# A minibinder at the helical face of an archaeal KH domain

The target is a KH type-2 domain-containing protein from Archaea, possibly represented here by a single domain.

Target sequence: MEEEQKDKIKSMLDVEIDRIEEDGNKVTIFVPEGQAAKAIGSGGAVVRSVELVLDKELEIKETS

Starting minibinder, 84 residues: GPVDVDALIDEKAKNKPPLVVEVLRKISGKFDKLSSKEKVLLFFDTAKEVAGKDASRIFSQAIPIVFDIMVLVRAAQGLPPYDQ

Co-folded model of the target and the binder:
């Protein structure tokens, strides 16, 4: 994943990102413990918006 | 019939910071003209223009409202609420 795309993800999410992993069409974003719901957003809207921009499947996991 | 997007913004964002309302109003005329991806990109770019360093916070608060309104606009056009 290009640094510009990583910077866009970081700027779209209102949480700190510990790391981003990409495996084909799937991107996993690791956020601090307790922050997954905030990252996902109401009704999954934040995650869905990032999926639309990246044209990839997104998963949020907590670093624990 | 046509959906009054500005009225929906007033209702759905009445508890939100003024910057959230401002960003929503700047894109209100384009809800029925843009694809979902185009809406998200324009909305995020507008949030950056309006809120600078606070763009991610404003975007995250406003984007659920964008999708709620998009569902209603698409329903009025006989379209499904979201892709996928």
């Amino acid at each position: 994943m290009e640094e510009e795309q990583k910077d866009k993800i970081k700027s779209m999410l209102d949480v700190e990102i510990d790391r981003i992993e990409e495996d084909g069409n799937k991107v996993t974003i690791f956020v601090p413990e307790g922050q997954a719901a905030k990252a996902i957003g109401s009704g999954g809207a934040v995650v869905r918006s990032v999926e639309l921009v990246l044209d990839k499947e997104l998963e949020i996991k907590e670093t624990s | 019939g046509p959906v009054d997007v500005d009225a929906l913004i007033d209702e759905k964002a009445k508890n939100k910071p003024p910057l959230v309302v401002e960003v929503l109003r700047k894109i209100s005329g384009k809800f029925d003209k843009l694809s979902s991806k185009e809406k998200v990109l324009l909305f995020f770019d507008t949030a950056k223009e309006v809120a600078g360093k606070d763009a991610s916070r404003i975007f995250s608060q406003a984007i659920p409202i964008v999708f709620d309104i998009m569902v209603l606009v698409r329903a009025a056009q006989g379209l499904p609420p979201y892709d996928q």

The site has two parts. One includes the target's helical residues Lys8, Ser11 and Met12 and the loop residues Leu13 and Asp14. The other runs from Ser42 into a helix bearing Ala45, Val46, Arg48, Ser49, Leu52 and Val53. The binder meets both mainly through its third and fourth helices.

All structures here are predicted, and effects on binding are judged from those models, not measured. Each step makes substitutions in the baseline, the best binder so far.

## The two contact helices

Step 1 combines Ser36→Asp, Phe44→Leu, Phe59→Arg and Ser60→Thr, and predicted binding is weaker. Both phenylalanines originally lie against target Met12. Leu44 keeps that contact, but Arg59 leaves Met12 and Ser49 to hydrogen-bond with the backbone of target Ser11. Binder Ile63 trades target Ala45 and Ser49 for Met12. Lost nonpolar packing may outweigh the new bond, though no substitution is isolated.

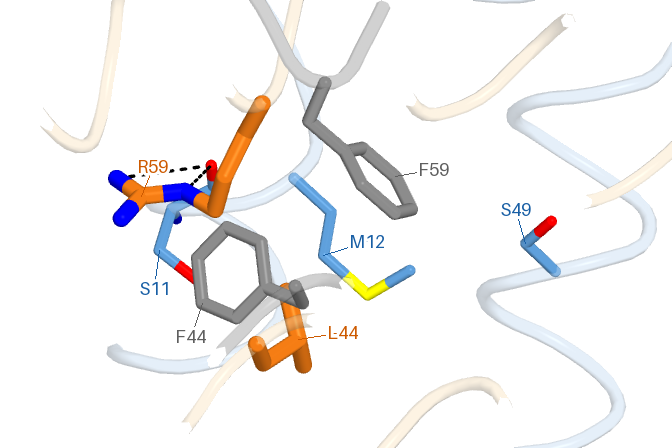
Phe44→Leu and Phe59→Arg near target Ser11, Met12 and Ser49, with old side chains gray, new ones orange and target residues blue. Dashes in these pictures mark polar contacts in a single prediction; the text goes by what most predictions agree on, which may be fewer bonds.

With Val40→Asn, Leu41→Ala, Ile63→Val and Phe67→Gln, the design in step 2 is far less likely to bind, by the model. The original side chains cover the target helix from Ala45 to Val53, and each replacement is smaller or more polar. No reliable arrangement of the complex emerges, plausibly because so much hydrophobic surface disappears together.

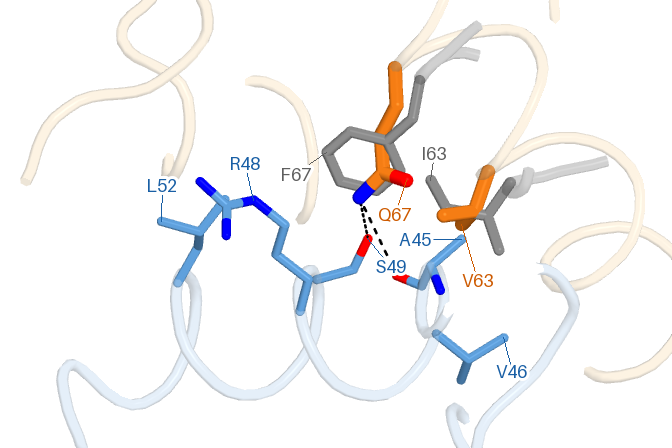
Phe67→Gln and Ile63→Val with target Ala45, Val46, Arg48, Ser49 and Leu52.

Step 3, Asp32→Tyr, leaves predicted binding about the same. Neither side chain at this loop position makes lasting contact with the target, so the added ring has no evident partner. The starting design remains the baseline.

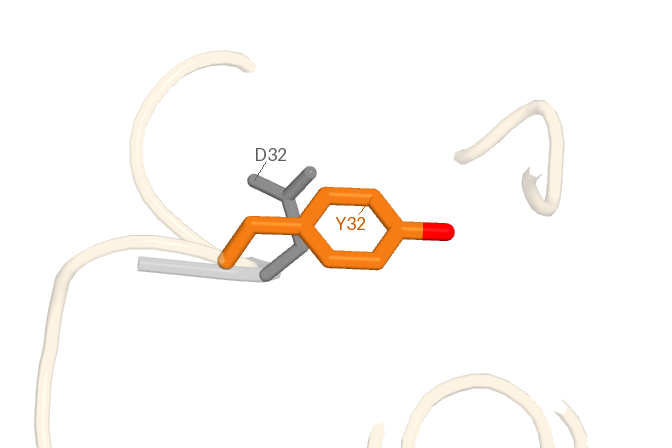
Asp32→Tyr, with no target residue close enough to be drawn.

## The Met12 patch and the periphery

Step 4 combines Phe44→Met, Met70→His, Leu72→Arg and Tyr82→Glu, and predicted binding is stronger. Met44 keeps target Met12 and exchanges Ser11 for Lys8, while binder Lys48 gains a hydrogen bond to Ser11. A flexible chain may fit here more easily than a ring. Glu82 gives up tyrosine's packing against target Arg48 but puts an opposite charge nearby. Positions 70 and 72 have no stable target contacts. The credit belongs to the set, and all four enter the baseline.

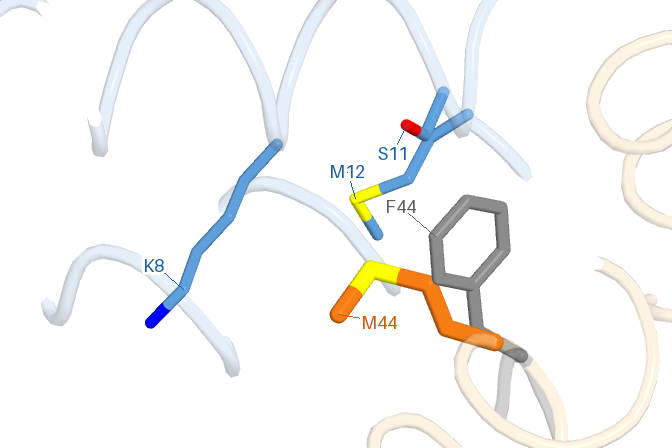
Phe44→Met beside target Lys8, Ser11 and Met12.

After Ser36→Ala in step 5, predicted binding is essentially unchanged. This third-helix serine only grazes target Arg48 and Leu52, and alanine grazes Leu52. The hydroxyl seems to contribute little in this baseline, which keeps its serine.

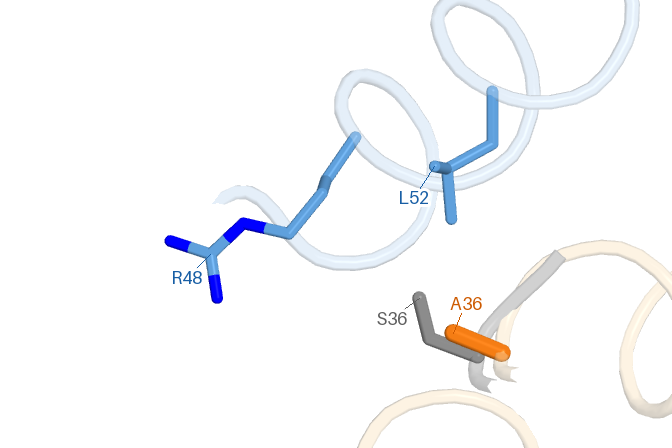
Ser36→Ala near target Arg48 and Leu52.

Step 6, Ser60→His, weakens predicted binding. The small serine on the fourth helix scarcely reaches the target. Histidine presses against target Leu13, Asp14 and Val46 and hydrogen-bonds to the target backbone at Met12 and Lys38. However, binder Lys48 loses its bond to target Ser11, and binder Arg57 leaves Asp14. The ring may be gaining its contacts by crowding its neighbors.

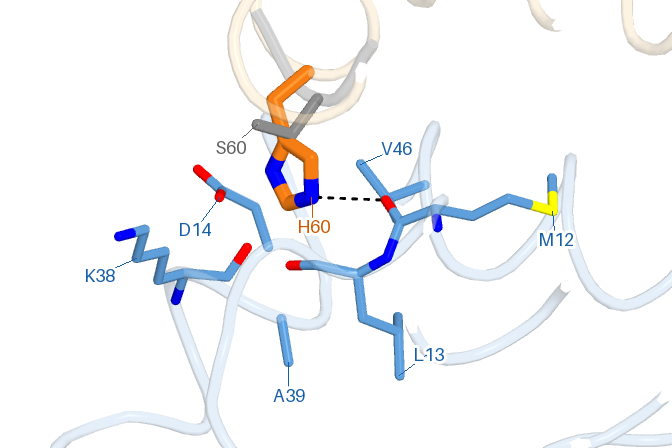
Ser60→His among target Met12, Leu13, Asp14, Lys38 and Val46.

Gln77→Leu, in step 7, makes the design more likely to bind, by the model. Neither residue steadily touches the target, and binder Lys48 loses its bond to target Ser11 while binder Ile63 leaves Ser49, so the contacts do not explain the gain. Leucine might stabilize the binder's fourth helix. It joins the baseline.

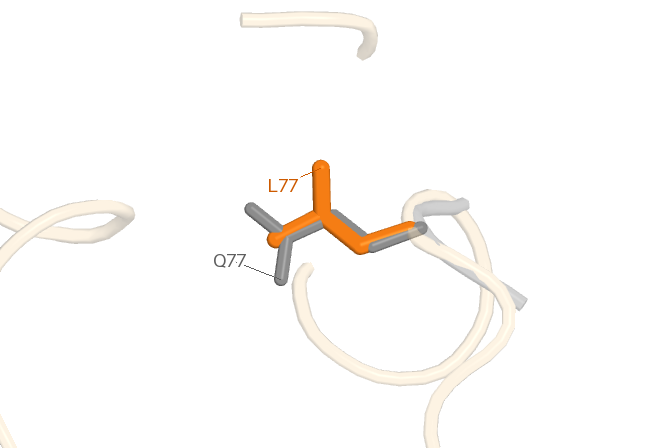
Gln77→Leu, with no target residue near enough to appear.

Step 8 introduces Met44→Trp, and predicted binding is weaker. Like the original phenylalanine, tryptophan lies against target Ser11 and Met12 without packing on Lys8. Binder Ser56 rearranges its contacts, and binder Arg57 and Pro64 lose target Asp14 and Ser42, respectively. The bulky indole appears to disturb the seating of the fourth helix.

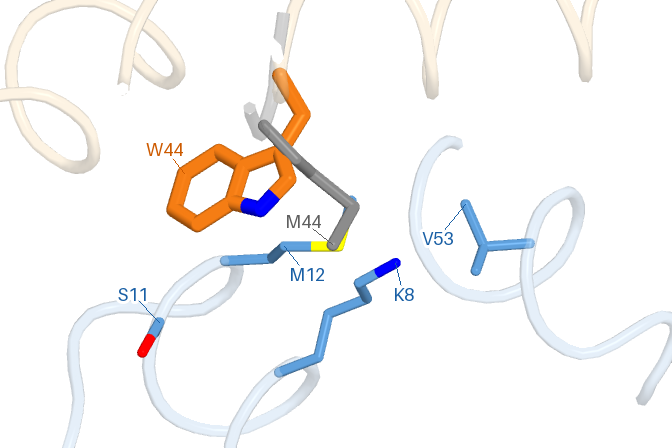
Met44→Trp with target Lys8, Ser11, Met12 and Val53.

## Along and beside the Ala45–Val53 helix

In step 9, Ser36→Thr, Lys37→Val and Ile63→Trp make predicted binding much weaker. Ile63 rests on target Ala45 and Val46, whereas tryptophan only brushes Ser49. Position 37 moves from target Leu52 to Val53, the whole binder shifts, and its Phe59 loses target Met12. An oversized side chain at 63 is a plausible cause, although the other substitutions may contribute.

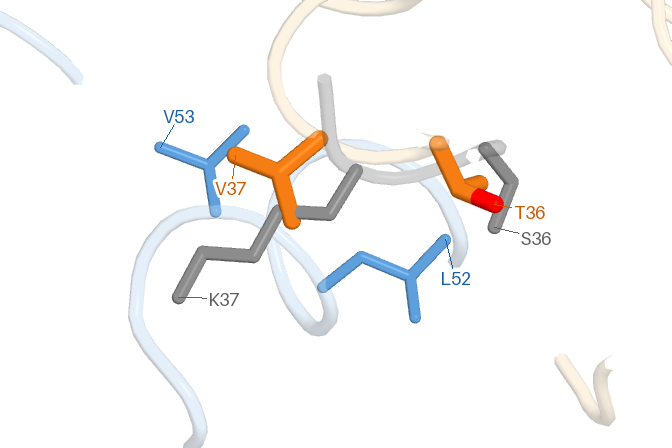
Lys37→Val and Ser36→Thr beside target Leu52 and Val53.

Step 10 brings Lys37→Thr, Leu41→Tyr, Ser60→Arg and Phe67→Ile, and the model finds binding far less likely. It cannot place the binder with confidence, so the new contacts are unknown. The set alters side chains that cover target Ala45, Arg48 and Leu52 and puts a long, charged residue at 60, and either change could spoil the fit.

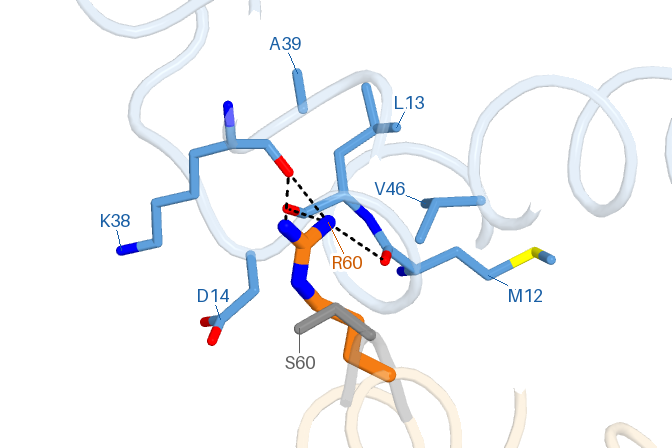
Ser60→Arg with target Met12, Leu13, Asp14, Lys38 and Val46.

Glu38→Gln, Met44→Phe, Val71→Leu and Glu82→Tyr give weaker predicted binding in step 11. Phe44 again contacts target Ser11 in place of Lys8, and Tyr82 removes the negative charge near target Arg48. Binder positions 38 and 71 make no lasting target contact. The result is consistent with a benefit from Met44, Glu82 or both, without separating them.

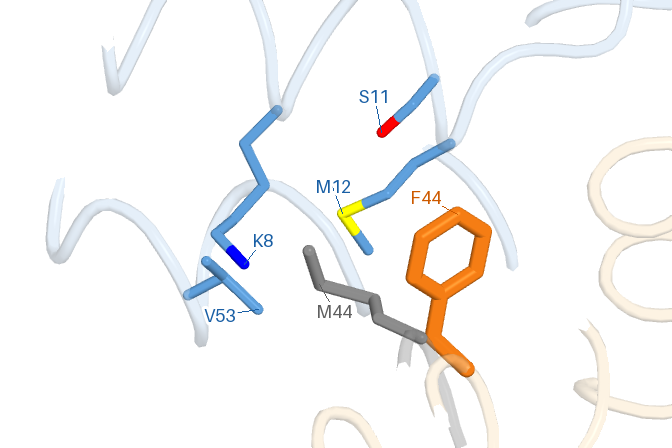
Met44→Phe near target Lys8, Ser11, Met12 and Val53.

Step 12, Pro64→Leu, has little effect on predicted binding. Leucine lies against target Ser42 and Ala45 just as proline does, suggesting that this spot accepts either nonpolar shape. Contacts added elsewhere bring no clear advantage, and proline stays.

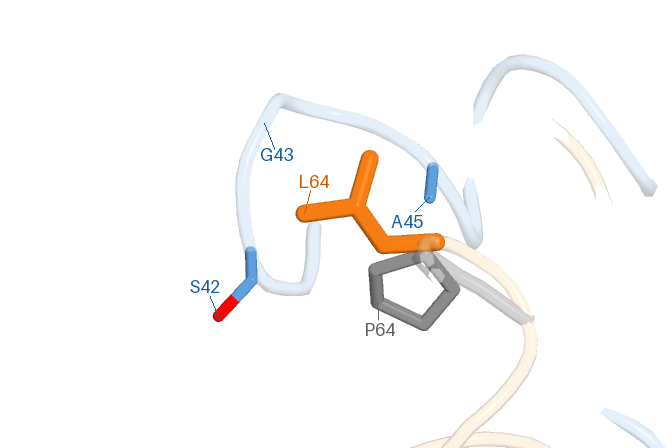
Pro64→Leu beside target Ser42, Gly43 and Ala45.

With Phe67→Tyr in step 13, predicted binding holds about level. The ring still covers target Ala45, Arg48 and Leu52, and tyrosine hydrogen-bonds to the backbone and side chain of target Ser49. Those bonds may only repay the cost of taking a hydroxyl out of water. The baseline retains phenylalanine.

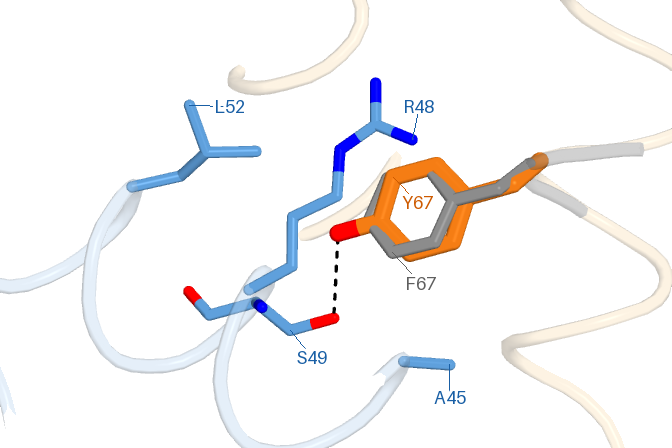
Phe67→Tyr against target Ala45, Arg48, Ser49 and Leu52.

## The Asp14 loop, the Arg48 edge and the binder's framework

Step 14 combines Val40→Met, Ser56→Val and Phe59→Ile, and predicted binding is far weaker. Val56 touches target Ser11, Met12 and Asp14 but lacks serine's hydrogen bond to the Leu13 backbone. Positions 40 and 59 both leave target Ser49, with Met40 reaching Met12 and Val53, and Ile59 lying on Ser11 and Met12. Binder Arg57, Pro64 and Phe67 also lose contacts, suggesting a poorer fit along the fourth helix.

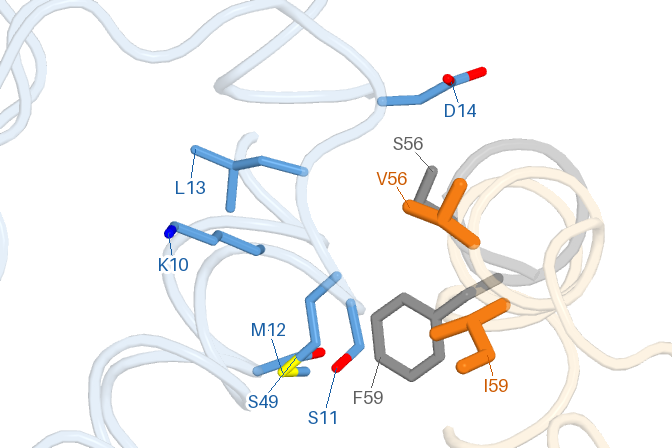
Ser56→Val and Phe59→Ile with target Ser11, Met12, Leu13, Asp14 and Ser49.

Arg57→Thr, Ile63→Val and Glu82→Asp, in step 15, leave the design much less likely to bind, by the model. The contacts do not account for this. Thr57 keeps target Asp14 and adds a hydrogen bond to it, Val63 retains Ala45 and Val46, and Asp82 forms a salt bridge with target Arg48. Each replacement is shorter, so the interface may bury less surface despite keeping its partners.

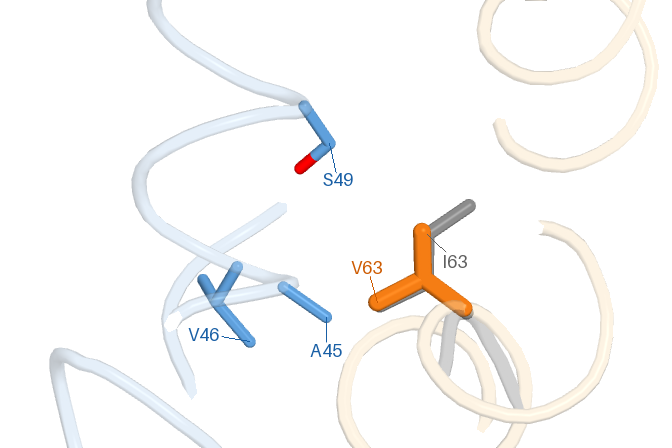
Ile63→Val near target Ala45, Val46 and Ser49.

Step 16 combines Arg25→Asn, Lys39→Leu and Phe43→Met, and predicted binding is far stronger. None of these positions, on the binder's second and third helices, holds a stable target contact before or after. Elsewhere, binder Ser36 gains a hydrogen bond to target Arg48, which seems too little to explain so large a change. The set may improve how the binder's own helices pack. All three enter the baseline.

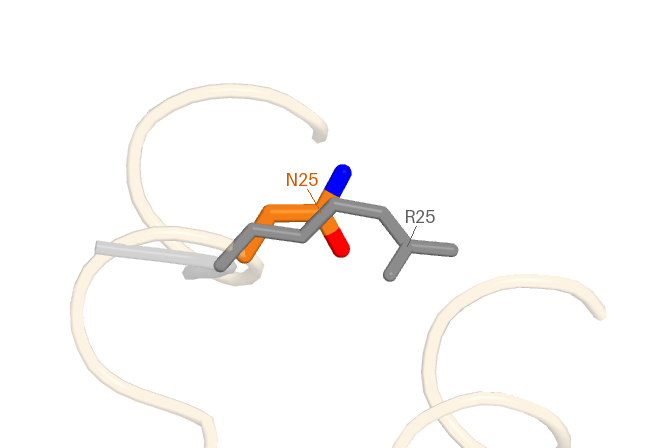
Arg25→Asn, with no target residue within drawing range.

In step 17, Ser60→Gln weakens predicted binding. Where serine makes only glancing contact, glutamine lies against target Asp14 and Val46 and hydrogen-bonds to the target backbone at Asp14 and Lys38. Binder Ile63 meanwhile loses Val46. As with histidine, a larger residue here seems to displace useful contacts.

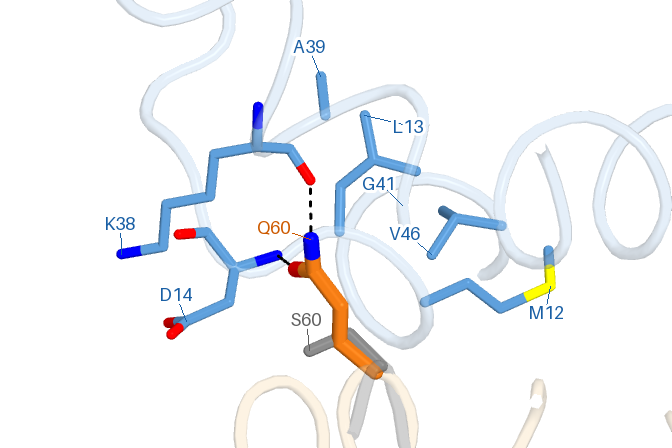
Ser60→Gln among target Met12, Leu13, Asp14, Lys38 and Val46.

Step 18 introduces Ser56→Ala, Arg57→Lys, His70→Met and Pro81→Glu, with no appreciable change in predicted binding. Ala56 loses the backbone hydrogen bond but nestles against target Ser11, Met12 and Leu13, and Lys57 keeps a positive charge by target Asp14. Met70 and Glu81 only skim target Arg48, whose bond to binder Ser36 is lost. Gains and losses may cancel, and the set is not retained.

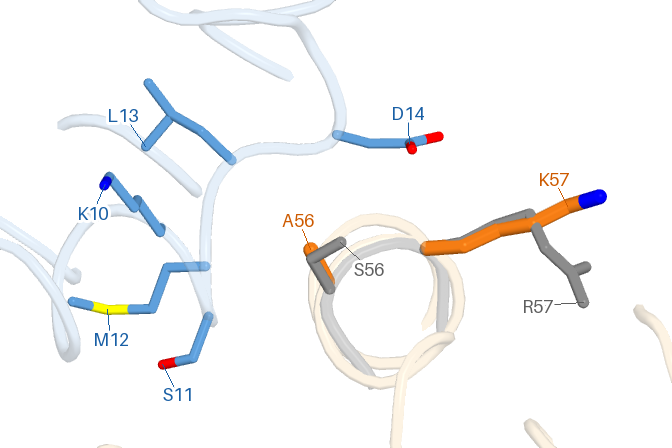
Ser56→Ala and Arg57→Lys beside target Lys10, Ser11, Met12, Leu13 and Asp14.

## The whole interface

The best design comes from step 16, with far stronger predicted binding than the start and a confidently modelled interface. It carries Arg25→Asn, Lys39→Leu, Phe43→Met, Phe44→Met, Met70→His, Leu72→Arg, Gln77→Leu and Tyr82→Glu.

Final sequence: GPVDVDALIDEKAKNKPPLVVEVLNKISGKFDKLSSKELVLLMMDTAKEVAGKDASRIFSQAIPIVFDIHVRVRAALGLPPEDQ

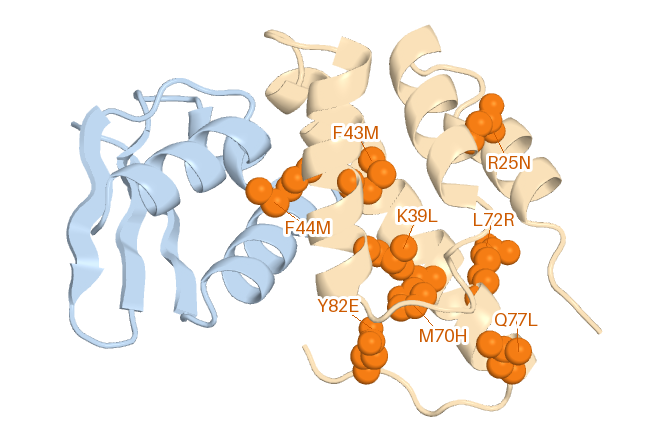
The final complex, with the target pale blue, the binder pale orange and side chains that differ from the start as orange spheres.

The predictions favor a nonpolar center in which binder Val40 meets target Ser49, Phe59 spans Met12 and Ser49, Ile63 covers Ala45 and Val46, and Phe67 lies across Ala45, Arg48 and Leu52. Tyrosine serves about as well at 67, as does leucine in place of proline at 64. At 44, flexible methionine against target Lys8 and Met12 is preferred to tryptophan, and possibly to phenylalanine.

Around this center, the favored binder has serine or alanine at 56, a positive residue at 57 beside target Asp14, and Lys37 against target Leu52. Its Glu82 forms a salt bridge with target Arg48, and its Ser36 hydrogen-bonds to the same residue. Positions outside the contact surface matter too, as Leu77 and the group of Asn25, Leu39 and Met43 show.

The predictions argue against enlarging binder Ser60, even when that adds hydrogen bonds. They also disfavor stripping hydrophobic surface from the center or reshaping positions 40, 59 and 63, although that evidence comes only from combined substitutions.